The starting design was an 88-residue minibinder that rested mainly by its second helix on loops and helices of a bacterial amidohydrolase-related domain-containing protein. Structures and binding changes alike were predicted computationally, with nothing measured in the lab.

Target sequence: MIIDCHNHPDWYGYNVTRYLDNMKQYNIDKTWLLSWECPDDEYNPAYKKSIPDAGLPDGPISFRRCVSYAEQYPDKFILGYAPDPRRPDAIDKLDHAIKLYGVRVYGEIKLRMMYDNPDAIRLFRFCGEKGLPVTVHIDYEFATGSKYPRPNWWYGGGIESFERAVEACPETIFLGHAPGFWAHISGDDQYDKASYPTGKVVPGGKVAEMLNRYPNLYCDISAGSGANAFKRDPEYAKSFLLEFQDRILYGRDYFDNVHQEVLNSLDLPEDVLAKIYSGNALKLVPLS

Starting design: MTIIEKLIEAVENYEKRMAGLSKELMDLFRQLAKAKAERAKAGGGEYERLSKKVDNLMNQIIRVLHEMEDEVAFFEGRVARLLRELAQ

Computed backbone of the complex, before any changes:
Amino acid sequence: MIIDCHNHPDWYGYNVTRYLDNMKQYNIDKTWLLSWECPDDEYNPAYKKSIPDAGLPDGPISFRRCVSYAEQYPDKFILGYAPDPRRPDAIDKLDHAIKLYGVRVYGEIKLRMMYDNPDAIRLFRFCGEKGLPVTVHIDYEFATGSKYPRPNWWYGGGIESFERAVEACPETIFLGHAPGFWAHISGDDQYDKASYPTGKVVPGGKVAEMLNRYPNLYCDISAGSGANAFKRDPEYAKSFLLEFQDRILYGRDYFDNVHQEVLNSLDLPEDVLAKIYSGNALKLVPLS
Amino acid sequence: MTIIEKLIEAVENYEKRMAGLSKELMDLFRQLAKAKAERAKAGGGEYERLSKKVDNLMNQIIRVLHEMEDEVAFFEGRVARLLRELAQ
Repeated sequence: MIIDCHNHPDWYGYNVTRYLDNMKQYNIDKTWLLSWECPDDEYNPAYKKSIPDAGLPDGPISFRRCVSYAEQYPDKFILGYAPDPRRPDAIDKLDHAIKLYGVRVYGEIKLRMMYDNPDAIRLFRFCGEKGLPVTVHIDYEFATGSKYPRPNWWYGGGIESFERAVEACPETIFLGHAPGFWAHISGDDQYDKASYPTGKVVPGGKVAEMLNRYPNLYCDISAGSGANAFKRDPEYAKSFLLEFQDRILYGRDYFDNVHQEVLNSLDLPEDVLAKIYSGNALKLVPLS
Repeated sequence: MTIIEKLIEAVENYEKRMAGLSKELMDLFRQLAKAKAERAKAGGGEYERLSKKVDNLMNQIIRVLHEMEDEVAFFEGRVARLLRELAQ
């Protein structure tokens, strides 16, 4: 069984029919289908060509699109929803969506804010109360001391802001994702020198440190950043996945097969692969 | 390292990363052209197989293009930060 823990509806020219064909092609049984709710001035305008709801109040990837897929194919799609925590009605919107549609994941939060912000912490704690894992996009580190540095498109304020959120919300499961998370798989300073660091991994990176310290931290290997983290040093990748096998989830964020190619290349035991491909996702979001 | 040395290093890292991404992108375009040419001669099951290969190559191209966007954003952010430190 293979569960994709991170993907989105109706983007890059994928409608539901093409989506199902793509899932069948790569033996993907279920997808966690995530919204992206973000103010129009907080994301790169270059994305407007690739996303369905740019400039709309509930865009750029509206929750209604996730619902449409899950209503048509309820055995294929797990619903994610991430209302902006800065909205006064964010908790009410999420609670109603849980009740009306069976939302199982708070995801993806990808906003121009520090994720240890009190609005985010309050919402993350609500997710913990409801049993919703939280999928977090963590971008590059920026200067601290400003809630919303301008004019850059940045998300989350780096791994240290995320760590403070993980620590503040021990009853909430977090899935770390994106370049600002995965660059810290290595214990060197390459996270400060390259967006997608290459070459040998130095043990003792921030990701491993946080996994050891916070039992509520999980990892989402999706996107180019996750693929890079496990391609750059295959020997370390194998040892990392063996050590943290209970906390790692397969995901894509795109529609190619690179993450399966990487995982299958590492000569992992079958039971470890089964956890990463589905077992850990089923632990966090049980069927029925 | 001085701030100026870090700025030079940032440019060097940017050039190296973008050259690698550009090479990957060109290799994907060559594979795409080959797959499309083969598909034009194919029928039945082979046409369907090659159509899936074309789709997979298109998806890889999309991902590489977004990695290039990430690198530009990283470079701009790092240079901007270093320039602010230099001005202090």

Early in helix 2, binder D55, N56 and N59 made polar contacts with target R18, Y26 and Y14, respectively. The middle of the helix lay against target Y12, Y47, Y196 and Y254, and its far end reached target Y140 and D192 through S195. From helix 1, binder E9 and N13 met target K193, and binder R17 met target Y196.

The first trial combined D70F/R84F, and the predicted effect was strongly negative. Binder D70, in helix 2, had lain against target Y196 and hydrogen-bonded to it, whereas binder R84 only grazed target A143. The variant could not be placed reliably on the target, and this trial alone could not separate the two mutations.

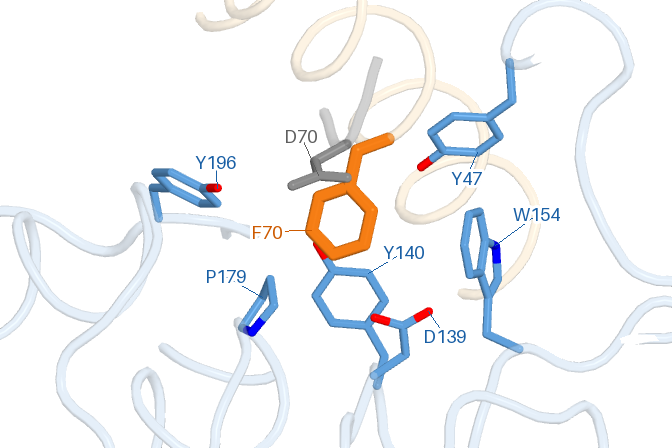
D70F, with the old side chain in gray, the new one in orange, and target residues including Y47, Y140 and Y196 in blue. These views use one predicted model apiece and draw its polar contacts as dashes; the text goes by what most predictions agree on, which may be fewer bonds.

For E69Q, in trial 2, the predicted effect was neutral. Glutamate and glutamine both merely brushed target N44, A46 and Y47, suggesting that charge mattered little at this edge of helix 2. Binder N56 gained a hydrogen bond to target N257, but the starting design remained the running best.

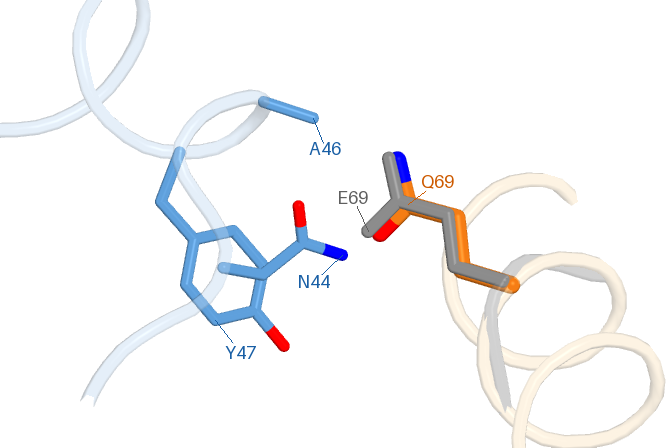
E69Q beside target N44, A46 and Y47.

Trial 3, K52L, had a negative predicted effect. Leucine kept the lysine's packing against target Q25 and added a backbone hydrogen bond to it, so the contacts did not explain the decline.

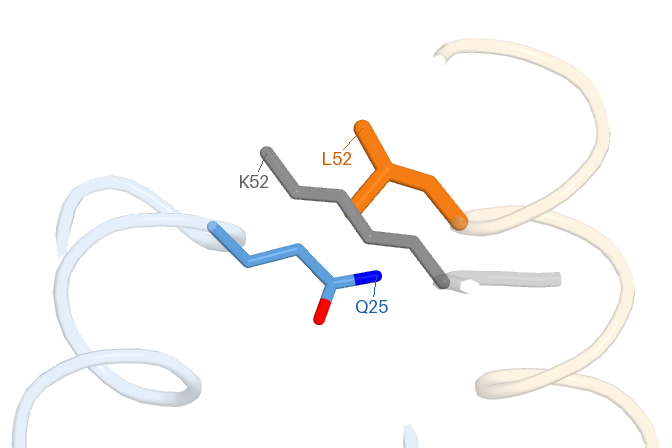
K52L next to target Q25.

Trial 4 tested D70F alone, with a strongly negative predicted effect and no dependable placement of the binder. This mutation was therefore damaging without R84F. Phenylalanine cannot reproduce the aspartate's hydrogen bond to target Y196, and its ring may also have been too large for the site.

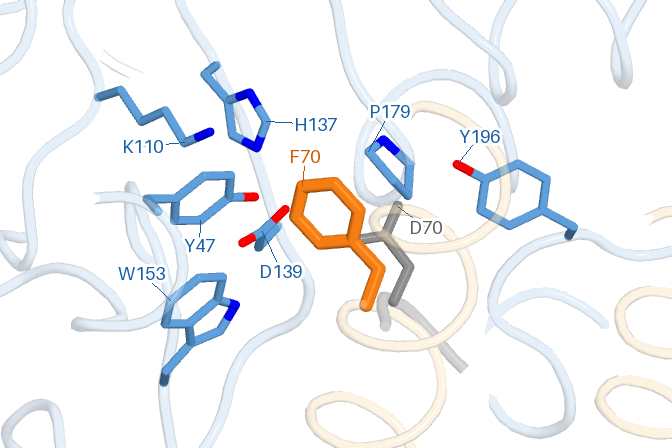
D70F among target Y47, H137, D139, P179 and Y196.

The predicted effect of R63Y/R78E, in trial 5, was also strongly negative. Both helix 2 arginines had formed salt bridges, R63 with target D256 and R78 with target D192. Removing one positive charge and reversing the other probably suited these acidic partners poorly, although no reliable complex emerged and neither mutation was isolated.

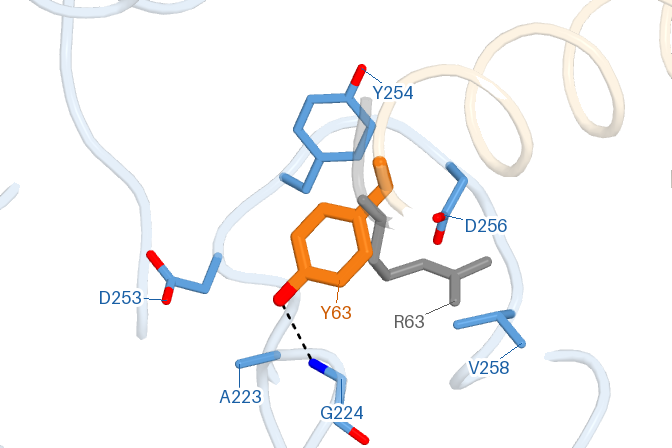
R63Y with target G224, Y254, D256 and V258.

Trial 6 introduced N13E/F74Y, which had a large negative predicted effect. Binder N13 had hydrogen-bonded to the backbone of target K193, while binder F74 nestled against target Y140 and D192 through S195. The added hydroxyl may have crowded that site, but the binding mode became uncertain and N13E could also have contributed.

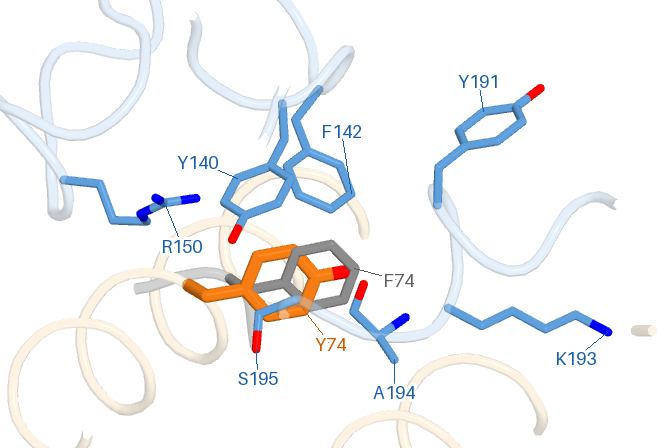
F74Y near target Y140, K193, A194 and S195.

With K52Y/D70F, in trial 7, the predicted effect was sharply negative. As with the earlier D70F variants, the binder had no well-defined position. Replacing the aspartate that faced target Y196 was enough to account for this, so little could be learned about a tyrosine beside target Q25.

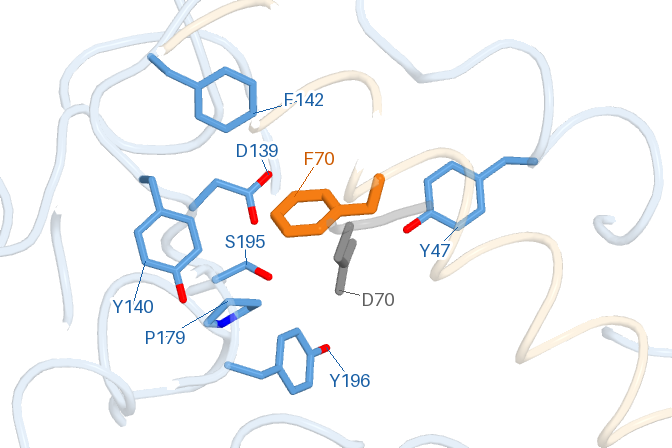
D70F surrounded by target Y47, Y140, F142 and Y196.

Trial 8 paired F74Y/R78N, and its predicted effect was strongly negative. Asparagine is too short and lacks the charge to replace the arginine's salt bridge with target D192. Both variants containing F74Y lacked a reliable binding mode, which cast suspicion on the tyrosine without isolating it.

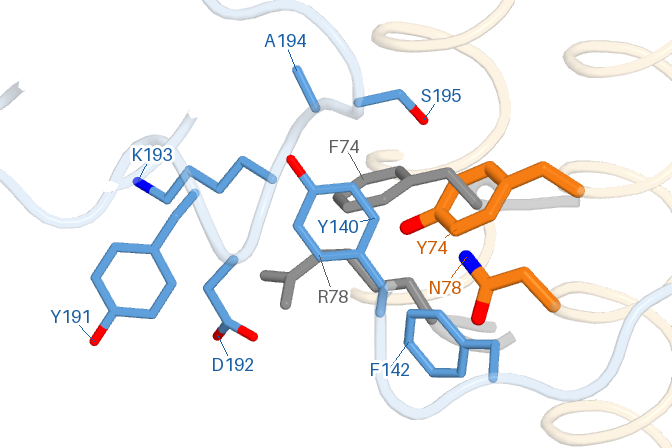
F74Y/R78N with target Y140, D192, K193 and S195.

In trial 9, E67M had a positive predicted effect. The glutamate, midway along helix 2, had rested on target Y196; methionine kept that contact and also reached target G224. A flexible, nonpolar side chain plausibly suited an aromatic ring and a glycine better than a carboxylate did. Elsewhere, binder N56 gained packing on target D256 and a hydrogen bond to target N257, and binder H66 gained one to target Y254. The hydrogen bonds from binder N13 to the target K193 backbone and from binder E71 to target S195 were lost. This variant became the running best, and E67M was carried forward.

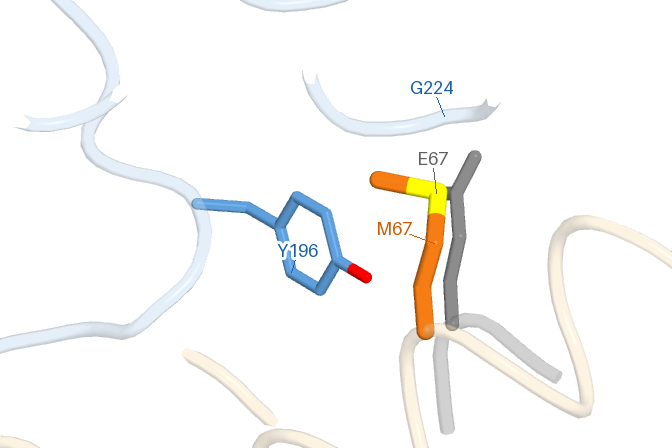
E67M beside target Y196 and G224.

On that background, R63F gave a strongly negative predicted effect in trial 10. The arginine had lain along target G224, Y254 and V258 while pairing with target D256. Phenylalanine offers a packing surface but no charge, which may explain why no convincing complex was obtained.

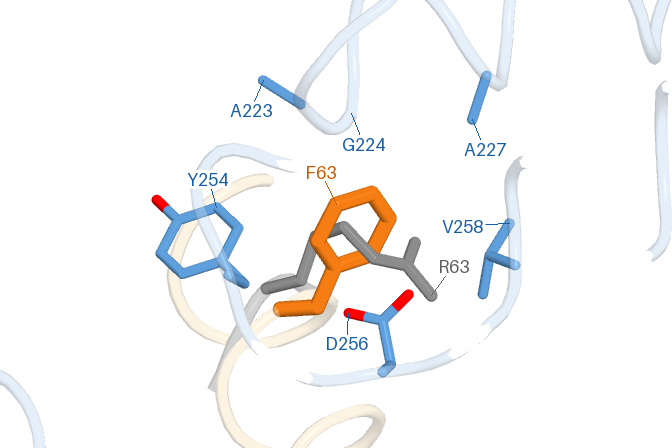
R63F among target G224, Y254, D256 and V258.

Trial 11 tried R63Q, and the predicted effect was again strongly negative. Glutamine still touched target G224 and Y254 but lost target V258 and the salt bridge to target D256. Among other shifts, binder Q60 picked up target V258 and binder I62 lost target Y254. Polarity alone apparently could not substitute for arginine's reach and charge.

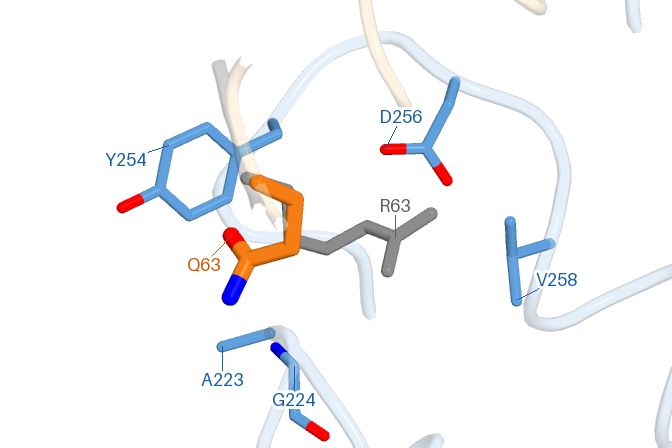
R63Q with target A223, G224, Y254, D256 and V258.

For E71F/F74K, trial 12 returned a large negative predicted effect. In the running best, binder E71 lay against target A194, S195 and Y196 and hydrogen-bonded to the backbone of the latter two. The mutations removed that carboxylate and put a charge in place of the neighboring binder F74 ring. Either could have left the binder without a settled position.

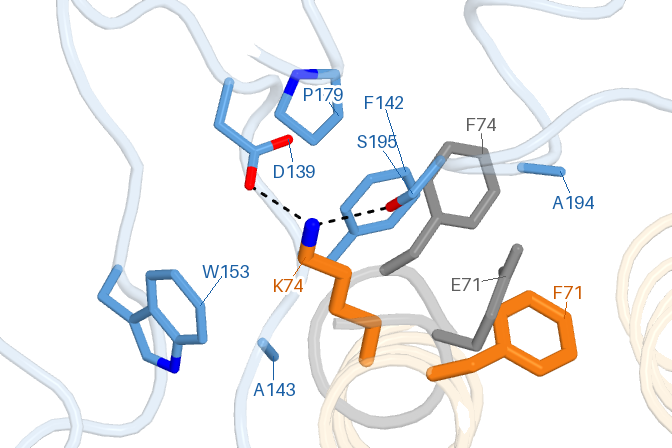
E71F/F74K near target F142, P179, A194 and S195.

N56K/N59Y followed in trial 13, with a strongly negative predicted effect. Binder N56 had hydrogen-bonded to target Y26 and N257, and binder N59 to target Y14 while contacting target F255 and D256. Larger side chains probably disrupted this close polar fit, though the modelled complex was too uncertain to show how.

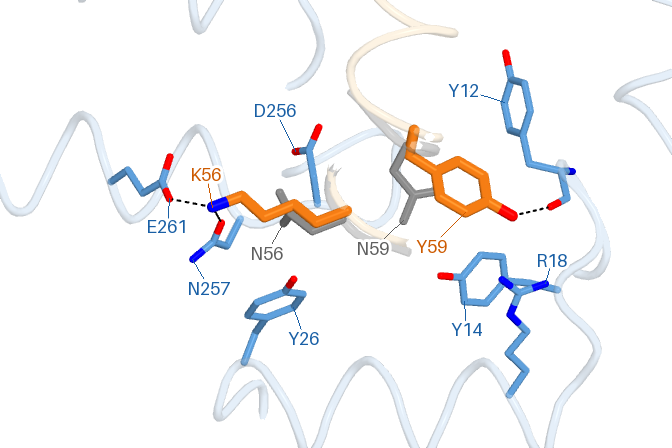
N56K/N59Y with target Y14, Y26, D256 and N257.

Trial 14 combined R17Q/E69Q, and the predicted effect was positive. In helix 1, Q17 retained the contact with target A194 and the hydrogen bond to the target Y196 backbone that arginine made in the running best, but no longer touched target T198. Binder Q69 only skimmed target A46. The neutral result for E69Q in trial 2 pointed toward R17Q, although that test lacked E67M, and the contacts offered no clear reason for the gain. Both mutations entered the running best.

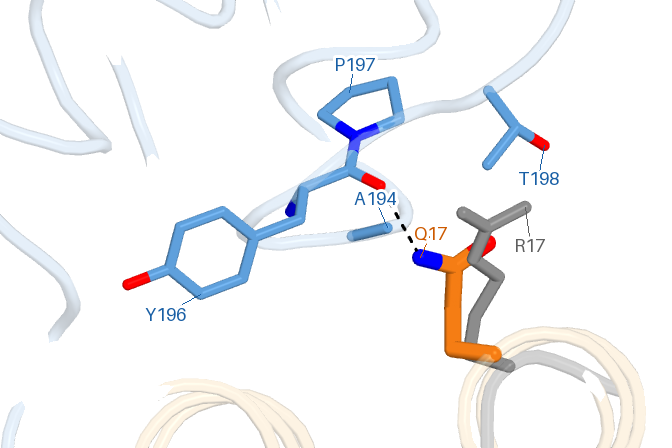
R17Q beside target A194, Y196, P197 and T198.

In trial 15, the predicted effect of R63W/E76M was strongly negative. Of the arginine's partners, tryptophan kept only target Y254, and contacts shifted along helix 2, with binder N56, I62 and H66 losing interactions with target Y26, Y12 and Y254, respectively. Binder position 76 made no consistent contact before or after. R63W was thus the likelier cause, in line with the other replacements there, though it was not tested alone.

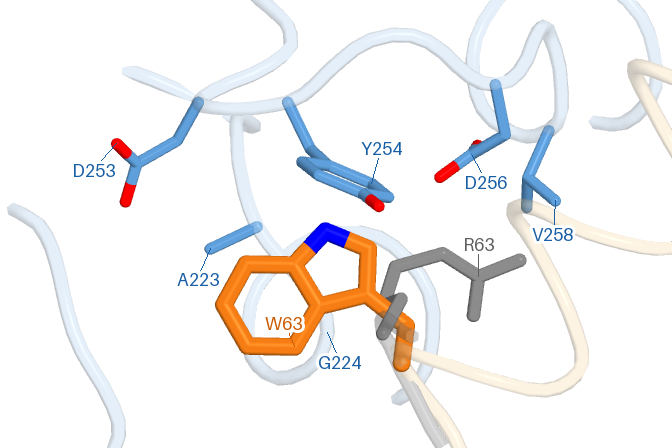
R63W among target G224, Y254, D256 and V258.

The best design overall came from trial 14 and carried R17Q/E67M/E69Q. Its predicted binding ranked far above that of the start, and its interface was modelled with confidence.

Final design: MTIIEKLIEAVENYEKQMAGLSKELMDLFRQLAKAKAERAKAGGGEYERLSKKVDNLMNQIIRVLHMMQDEVAFFEGRVARLLRELAQ

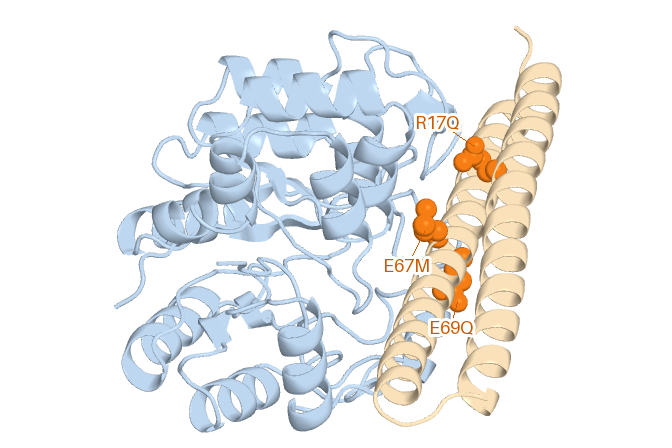
The whole final complex, with the target in pale blue, the binder in pale orange and the R17Q/E67M/E69Q side chains as orange spheres.

Against this target, the predictions favored a helix that combined packing on tyrosines with well-placed polar groups. Single mutations gave the clearest evidence: arginine at binder position 63 to pair with target D256, aspartate at 70 to hydrogen-bond to target Y196, and methionine at 67 to cover target Y196 and G224. Lysine was also preferred to leucine at binder position 52. Paired mutations gave more tentative support to the binder's compact asparagines at 56 and 59, glutamate at 71 against the target backbone, phenylalanine at 74 beside target Y140, arginine at 78 opposite target D192, and glutamine at 17. Binder position 69 accepted glutamate or glutamine. The predictions disfavored aromatic residues or glutamine at 63, phenylalanine at 70, and every tested combination that replaced binder F74 or R78.